# A helical minibinder and its interface with a tetratricopeptide repeat protein

The starting design was an 80-residue helical minibinder, modelled against a tetratricopeptide TPR_1 repeat-containing protein from Cyanophyceae.

Target sequence: MNHKFKVVAWIKPFGYLALGYLTAMSPFPPVLAKTPTTNHNHSNIMTRQTALPTQPEFQLAQMGENRDEERTRFIQAADALSSQEKFTEAEEILRKLIERYPKYAVAHYKLGNVLFRQEKAEEAIAAYQQAIEHNSRYALAYNAIGMVRARQGRWQEAITEYQKALEINPEYGEALTHLGQAFWQQGRRDEALASLEKALSIFRSQNRRDQAYRLEQLLRELKSDDDPSVA

Starting binder sequence: SLKKFLKKEVKTSKSANKLAKKLLKEIKKNPELYEEIKKFLFGVPIAAQDGTGSDEIIGFFAKIVLFLALTKYKKYKKKQ

The two are predicted to dock like this:
Amino acid sequence: MNHKFKVVAWIKPFGYLALGYLTAMSPFPPVLAKTPTTNHNHSNIMTRQTALPTQPEFQLAQMGENRDEERTRFIQAADALSSQEKFTEAEEILRKLIERYPKYAVAHYKLGNVLFRQEKAEEAIAAYQQAIEHNSRYALAYNAIGMVRARQGRWQEAITEYQKALEINPEYGEALTHLGQAFWQQGRRDEALASLEKALSIFRSQNRRDQAYRLEQLLRELKSDDDPSVA
Amino acid sequence: SLKKFLKKEVKTSKSANKLAKKLLKEIKKNPELYEEIKKFLFGVPIAAQDGTGSDEIIGFFAKIVLFLALTKYKKYKKKQ
Repeated sequence: MNHKFKVVAWIKPFGYLALGYLTAMSPFPPVLAKTPTTNHNHSNIMTRQTALPTQPEFQLAQMGENRDEERTRFIQAADALSSQEKFTEAEEILRKLIERYPKYAVAHYKLGNVLFRQEKAEEAIAAYQQAIEHNSRYALAYNAIGMVRARQGRWQEAITEYQKALEINPEYGEALTHLGQAFWQQGRRDEALASLEKALSIFRSQNRRDQAYRLEQLLRELKSDDDPSVA
Repeated sequence: SLKKFLKKEVKTSKSANKLAKKLLKEIKKNPELYEEIKKFLFGVPIAAQDGTGSDEIIGFFAKIVLFLALTKYKKYKKKQ
């Protein structure tokens, strides 16, 4: 059985899997189009929805989804495909989501992640920049650009992006960890240790015990300065 | 492969340093593994999106191990 197929079946707890499939096979491609002709009570109305003959019941019966539910469903499907390393399929879903909701920053960010997994670094950067265009305080997107630059060995550019993420969210422990790693790669040991110590403090304050424990292991090794594995 | 090694060894709750030393020995035998490790270590945080994915904890430990291994390998190369 396909791992993605099992994840699709994961929706059965909501009972929506059958309904969602029927909705996806619906003769309602307009919802799939980027035009919002069907997204509003009354502009869709001009054709059909107005309709909301019994507003609440009609909305519940009409599609079984609203905009938030549809976007969440697309994201979950893309994430499921990505976890199975089906990146081309995940990309296709995310591009369809962007066609429908072009200002949905999360979709652009997720597309960037999928593109980066495919080793399409510059396309990933462009997608992350679109996410930032639609949400200028998207710390995750800045951190992700930093990771692309780090992968390229462009450490100062990575540091710049991690710092932008931290300006938005000073308690972003993962970005502090990445920042410390980038400083370390540049030989900036004191700055690296300071960033990692701060990340440790953040993880502890957030009660994220496993991350804190593992970061303690890292710090202990970096501070020891010994290399007994040189054999 | 690297993914299989990480899934197996990370779940045994071993010391990050012990796993990093084990990985260093493999890099010495097969230097192309160094580039694969960089790819994985500096890969995108799809499953590690803030406040999401249960894989974040396992992925975080794996990245700590990988970072230590790269650090040890760089020290090894400088001493040669």

Binder helix 4 supplied much of the interface. Its Phe60, Ile64, Phe67 and Leu68 lay along a surface that included target Phe203, Arg214, Leu218 and Trp184. From helix 3, Phe42, Val44 and Ile46 met the region around target Phe116, Arg117 and Arg151, while helices 1 and 2 made more limited contact.

However plausible, the structures and binding effects described here were all computed, not measured. Each variant introduced swaps into the best binder so far, termed the reference, and was compared with it.

## The binder's ends and the surface around target Arg214

The first variant combined p.Lys3Tyr and p.Lys79Arg. Lys3 had formed a salt bridge with target Glu85, and Lys79 had rested against target Val230. Relative to the reference, the pair was predicted to bind worse. Neither new residue held a steady contact, and the binder shifted, bringing its Leu2 onto target Trp10. Tyrosine cannot replace the charge of lysine, so the lost salt bridge may have contributed.

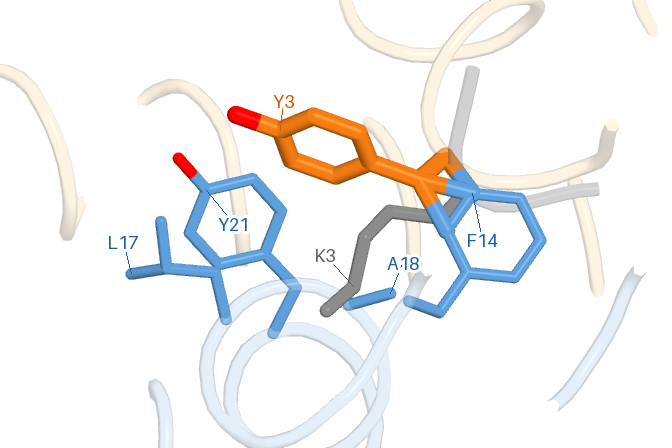
The p.Lys3Tyr site, with the old binder overlaid on the new pose, the old side chain gray, the new one orange, and target Phe14, Leu17, Ala18 and Tyr21 blue. These views use one predicted model apiece and draw its polar contacts as dashes; some don't hold up in repeat predictions, and the text doesn't count them.

The swaps p.Lys21Gln and p.Ile57Val altered a helix 2 lysine with no stable partner and a helix 4 isoleucine lying against target Asp210. This variant emerged as probably indistinguishable from the reference. Despite a shift in pose, Val57 still reached Asp210, suggesting that a smaller branched side chain sufficed.

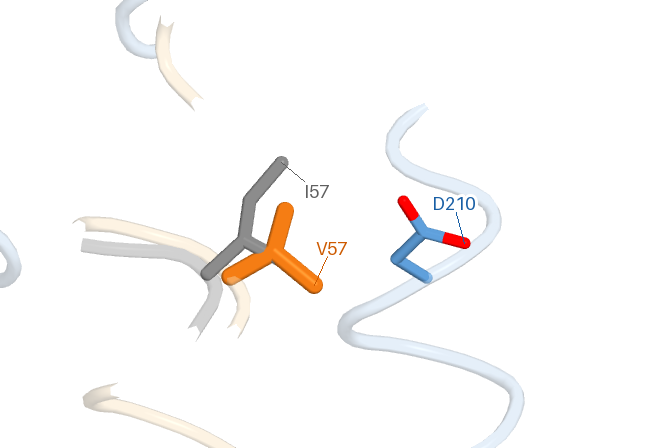
The p.Ile57Val site beside target Asp210, with the old binder overlaid on the new pose.

Further along helix 4, p.Phe61Val was paired with p.Leu68Tyr. Phe61 had contacted target Arg214, and Leu68 target Leu218 and Glu221. The variant was predicted to bind far worse. It could not be placed reliably on the target, so its contacts offered no explanation, and the starting design remained the reference.

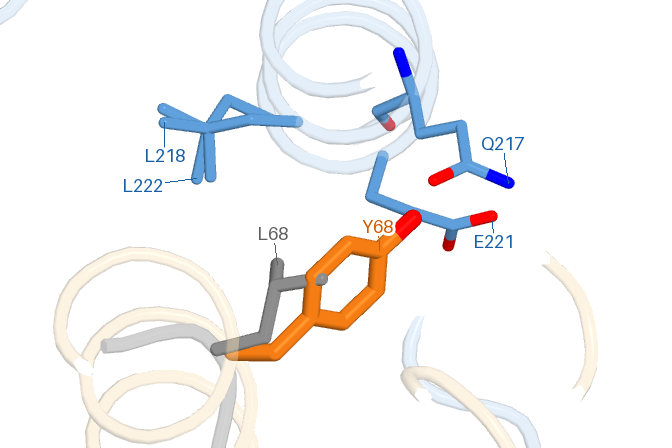
The p.Leu68Tyr site near target Gln217, Leu218, Glu221 and Leu222, with the variant overlaid on the earlier design's pose.

## Helix 1 and the length of helix 4

The swaps p.Lys4Glu and p.Ala69Leu changed residues in helices 1 and 4 that had made no lasting contact with the target. When the binder took on both, its predicted engagement was greatly enhanced, and this variant became the reference. Neither new side chain engaged the target steadily, but the pose shifted: binder Lys7 gained a salt bridge to target Glu85, and binder Phe42 exchanged target Trp155 for Met147. The benefit was presumably indirect. Glutamate may have eased repulsion within the lysine-rich first helix, or leucine may have improved the binder's internal packing.

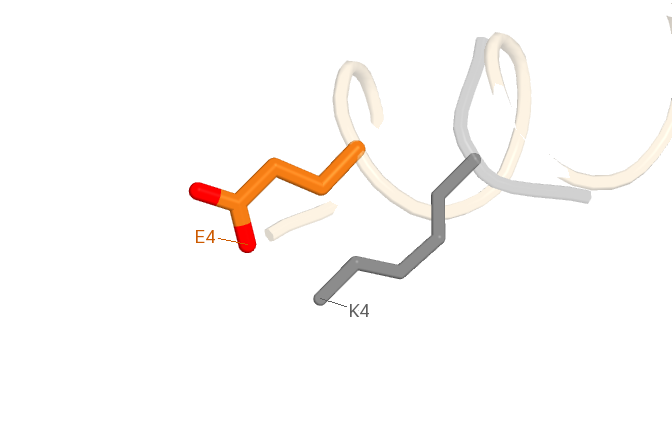
The p.Lys4Glu site, with no target residue near enough to be drawn.

On this background, p.Phe60Met and p.Phe67Asp replaced two aromatic residues. Phe60 had sat among target Glu174, Thr177, Phe203, Gln211, Arg214 and Leu215, and Phe67 among target Gly180, Gln181, Trp184, Leu196, Leu218 and Leu222. Compared with the reference, modelled binding was far worse. The binder adopted a different pose, in which Asp67 had no stable partner and Met60 met target Gln181, Trp184 and Leu218. The cost of burying a carboxylate in the largely hydrophobic Phe67 pocket may have driven this rearrangement.

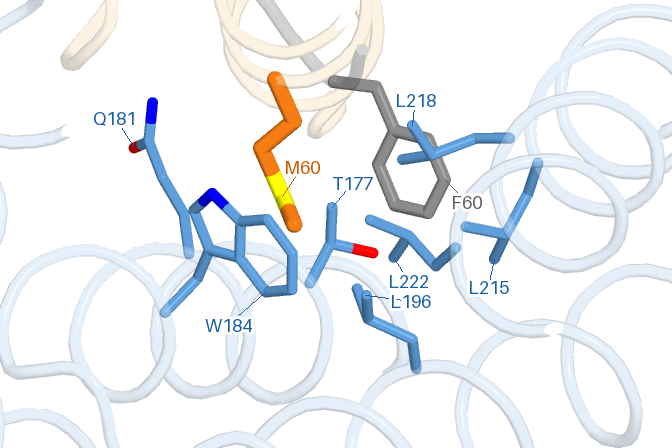
The p.Phe60Met site, with target residues including Gln181, Trp184 and Leu218.

## The surfaces facing helices 3 and 4

The next variant carried p.Phe42Tyr and p.Lys63Arg. Phe42 had lain against target Met147, Ala150 and Arg151, and Lys63 against Met147. The prediction marked it as about level with the reference. Tyr42 settled against target Phe116 and Arg151, while Arg63 only grazed target His178. Keeping an aromatic ring at one site and a positive charge at the other probably limited the effect.

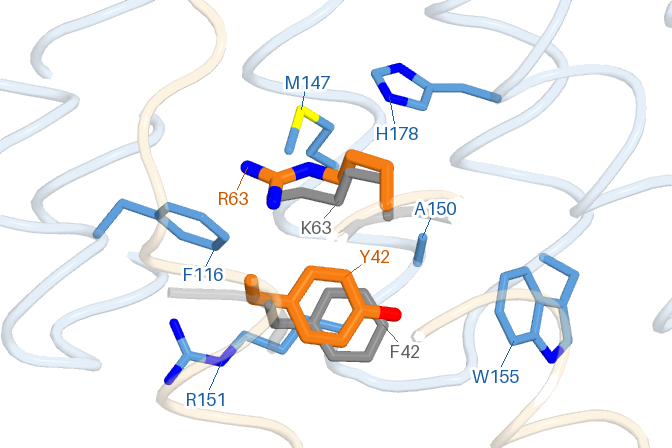
The p.Phe42Tyr and p.Lys63Arg sites, with target residues including Phe116, Met147, Arg151 and His178.

The swap p.Ala47Lys, at a helix 3 position without a steady contact, accompanied p.Phe60Val in the pocket around target Phe203. This variant was computed to bind the target far worse. Lys47 found no partner, and Val60 retained only target Gln211. Valine was probably too short to fill the space occupied by the ring, although an effect of the added lysine could not be excluded.

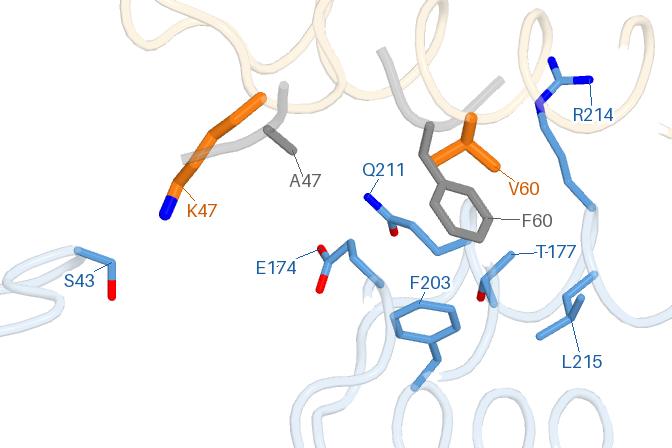
The p.Phe60Val and p.Ala47Lys sites, with target residues including Thr177, Phe203, Gln211 and Leu215.

The pair p.Gly43Asn and p.Glu56Asp followed. Gly43 had made a backbone hydrogen bond to target Arg117, and Glu56 a salt bridge to target Arg208, close to the like charge of target Glu174. With these swaps, engagement was expected to be preserved. Asn43 kept the backbone bond and added a hydrogen bond to target Arg151, whereas the shorter Asp56 left both charged neighbours and merely brushed target Gln211. Gains and losses may have cancelled.

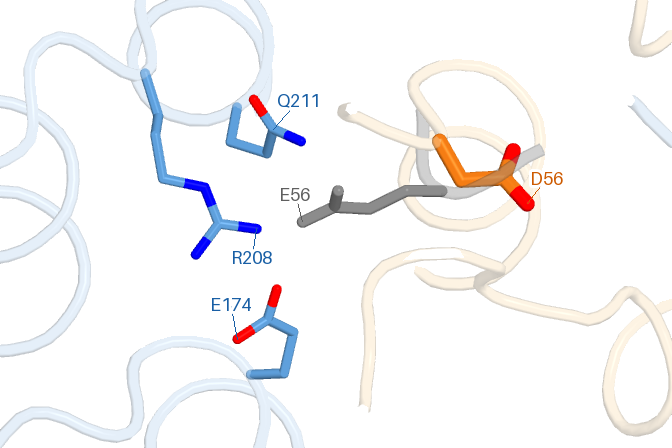
The p.Glu56Asp site, with target Glu174, Arg208 and Gln211.

Another variant joined p.Ala16Ile, at a helix 2 position that had no steady contact in the reference, to p.Phe67Asp in the pocket beside target Trp184. Relative to the reference, it was predicted to bind worse. In a different pose, Ile16 lay against target Glu221 and made a backbone hydrogen bond to it, while Asp67 sat by target Trp10. Both variants bearing Asp67 had thus moved it out of the pocket, supporting the inference that this site disfavored charge.

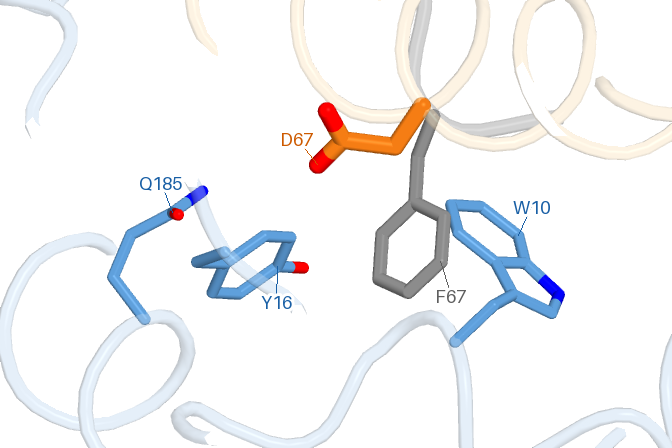
The p.Phe67Asp site with target Trp10, Tyr16 and Gln185, the old binder overlaid on the new pose.

The swaps p.Lys39Asn and p.Lys63Gln replaced two lysines with neutral amides. Lys39 had formed a salt bridge with target Glu119, and Lys63 had leaned on target Met147. The prediction singled this variant out as tighter than the reference, and both swaps were carried forward. Asn39 hydrogen-bonded to Glu119. Gln63 fitted against target Thr177 and His178, with hydrogen bonds to His178 and the backbone of target Glu174. As the pose shifted, binder Lys38 also bonded to the backbone of target Arg151. An uncharged residue at position 63 may have fitted this surface more closely, but neither swap was tested alone.

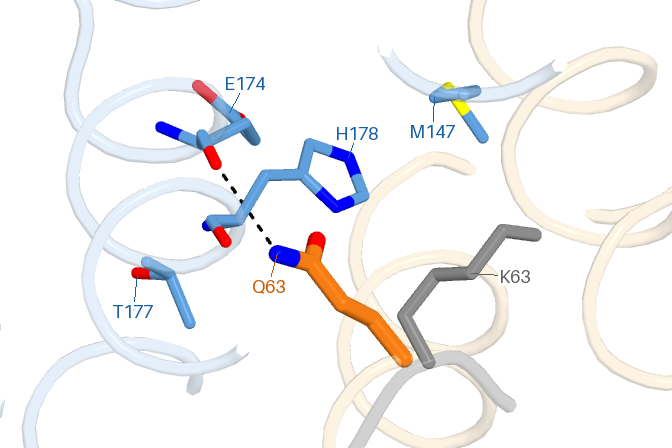
The p.Lys63Gln site, with target Met147, Glu174, Thr177 and His178.

## The patches around target Asp210 and Arg151

In the new reference, p.Ser13Gly was combined with p.Ile57Glu. Ser13, in a loop, had made only glancing contact with target Arg214, and Ile57 had rested on target Asp210. The variant was modelled as binding the target worse. Gly13 had no stable contact, and Glu57 placed its negative charge beside that of Asp210. The binder shifted, and its Lys3 and Lys7 lost their salt bridges to target Glu85. Charge repulsion was a plausible cause, perhaps compounded by a more flexible loop.

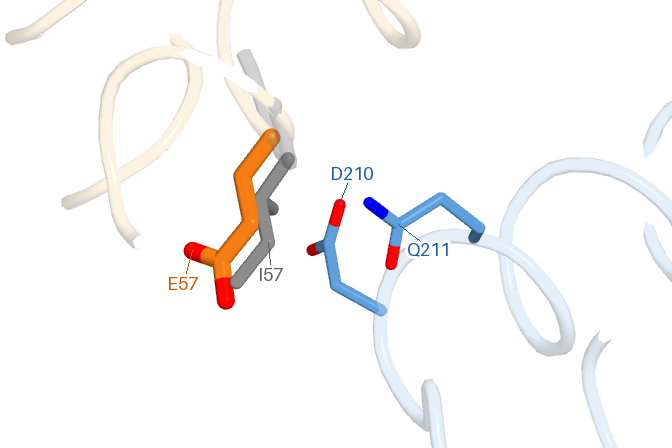
The p.Ile57Glu site beside target Asp210 and Gln211, with the old binder overlaid on the new pose.

The pair p.Phe42Val and p.Gly53Asn changed the ring that contacted target Phe116, Ala150 and Arg151, together with a loop glycine lacking a steady partner. Once the binder took these on, its predicted engagement was impaired. Val42 no longer reached Ala150, Asn53 remained unengaged, and binder Lys38 and Asp50 lost hydrogen bonds to target Arg151 and Lys110, respectively. A large ring may have helped to seat helix 3, though replacing glycine could also have strained the loop.

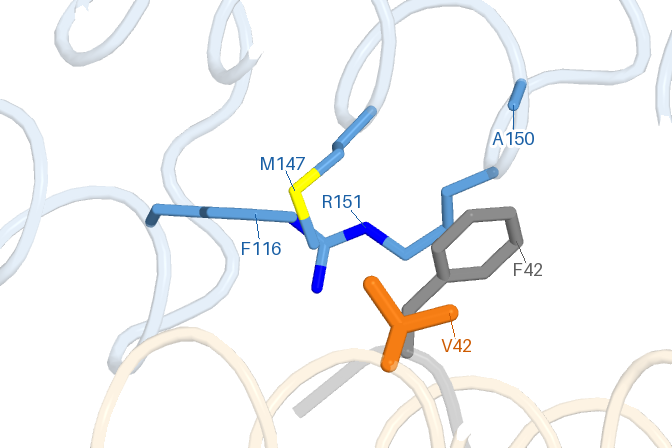
The p.Phe42Val site, with target Phe116, Met147, Ala150 and Arg151.

Next came p.Asn39Asp and p.Phe61Met. Asn39 had hydrogen-bonded to target Glu119, and Phe61 had lain along target Arg214. Against the reference, computed binding was about the same. Asp39 sat near the like charge of Glu119 but gained a possibly compensating salt bridge to target Arg151. Met61 kept the Arg214 contact, suggesting that a long nonpolar side chain could stand in for the ring.

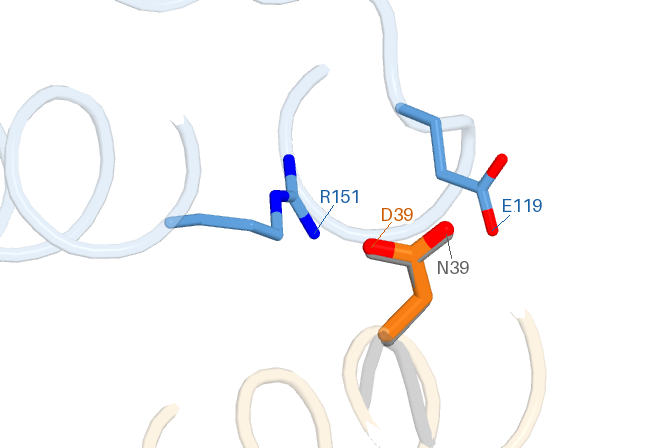
The p.Asn39Asp site, with target Glu119 and Arg151.

The swaps p.Ile46Ser and p.Ile57Trp replaced two isoleucines. Ile46 had nestled among target Asn113, Phe116, Arg117 and Met147, while Ile57 had touched target Asp210. This variant registered in the prediction as looser than the reference. Trp57 still met Asp210, but Ser46 held no steady contact, and nearby binder Gln49 and Asp50 lost contacts with target Leu140 and Lys110. The loss of hydrophobic bulk at position 46 seemed the likelier cause.

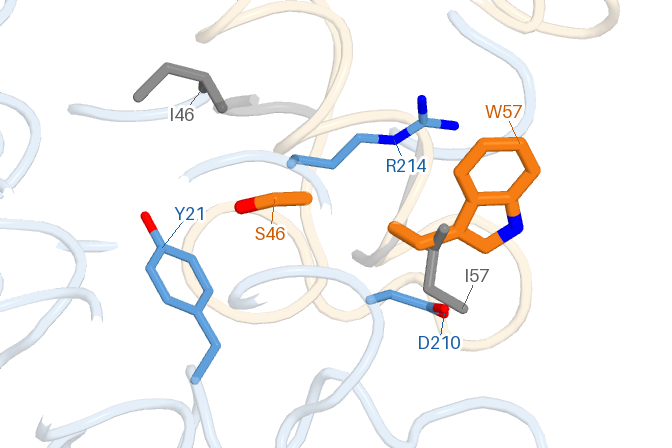
The p.Ile46Ser and p.Ile57Trp sites with target Tyr21, Asp210 and Arg214, the old binder overlaid on the new pose.

## Contacts near target Glu119, Leu218 and His178

The swap p.Asn39Gly removed the side chain bonded to target Glu119, while p.Leu68Phe enlarged one resting on target Leu218. The variant was predicted to bind about as well as the reference. Gly39 scarcely reached the target, and Phe68 contacted both Leu218 and target Glu221. Binder Glu35 gained a salt bridge to target Arg151 as binder Asn17 lost its hold on Glu221, so redistributed polar contacts may have balanced out.

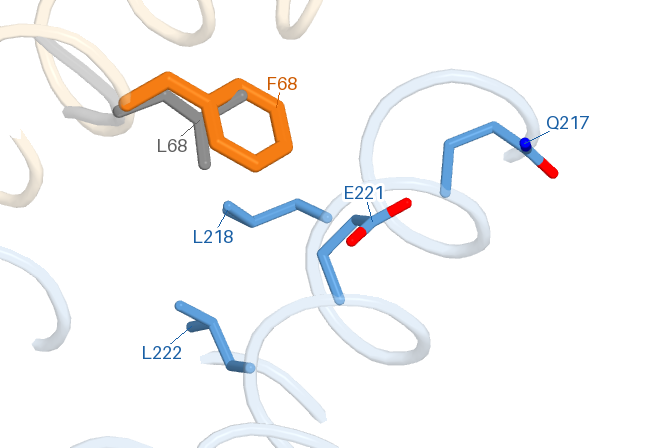
The p.Leu68Phe site, with target Gln217, Leu218, Glu221 and Leu222.

The pair p.Lys7Ser and p.Gln63Met altered the lysine bridged to target Glu85 and the glutamine hydrogen-bonded to target Glu174 and His178. With both in place, engagement was expected to be maintained. Ser7 lost the salt bridge, and Met63 lay against target Glu174, Thr177 and His178 without hydrogen bonds. Fit and neutrality therefore appeared to matter more at position 63 than the bonds themselves.

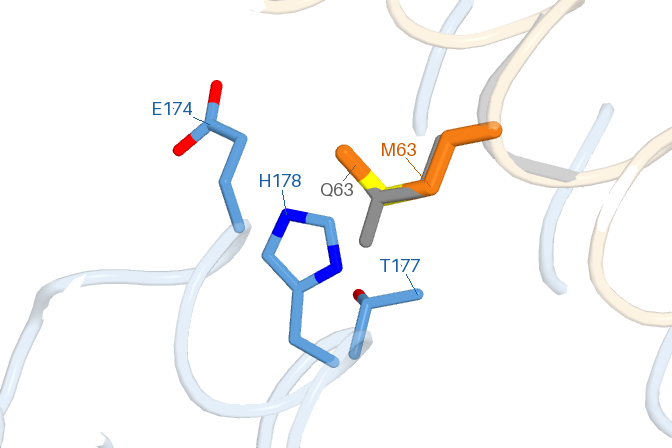
The p.Gln63Met site, with target Glu174, Thr177 and His178.

## The interface as a whole

The best design carried p.Lys4Glu, p.Lys39Asn, p.Lys63Gln and p.Ala69Leu. It was predicted to bind far better than the starting design, and its interface was modelled with confidence.

Final binder sequence: SLKEFLKKEVKTSKSANKLAKKLLKEIKKNPELYEEIKNFLFGVPIAAQDGTGSDEIIGFFAQIVLFLLLTKYKKYKKKQ

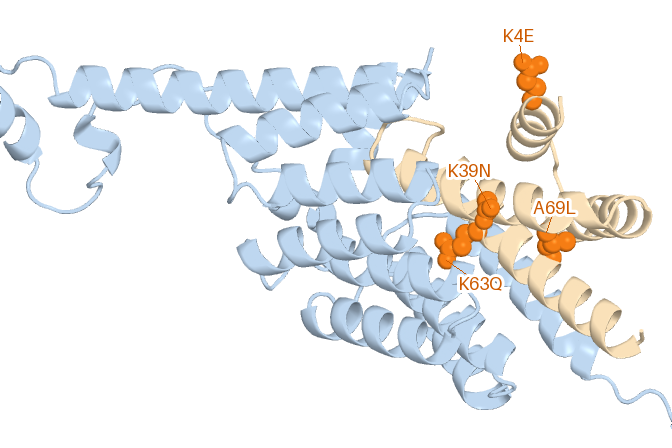
The final complex, with the target pale blue, the binder pale orange and the side chains that differ from the start shown as orange spheres.

Because swaps came in pairs, the preferences of single positions remained inferences. The predictions favored a binder anchored by large hydrophobic side chains: Phe60 in the pocket around target Phe203, Phe67 beside target Trp184, and, on helix 3, Ile46 and an aromatic residue at position 42 near target Phe116. They also favored an uncharged glutamine or methionine at binder position 63, and Glu4 together with Leu69, although neither of those two held a steady target contact.

Elsewhere on the binder, position 39 accepted asparagine, aspartate or glycine, position 57 isoleucine or valine, position 61 phenylalanine or methionine, and position 68 leucine or phenylalanine. The predictions argued against small side chains at positions 42, 46 and 60, against acidic ones at 57 and 67, and against combining Val61 with Tyr68 or Tyr3 with Arg79.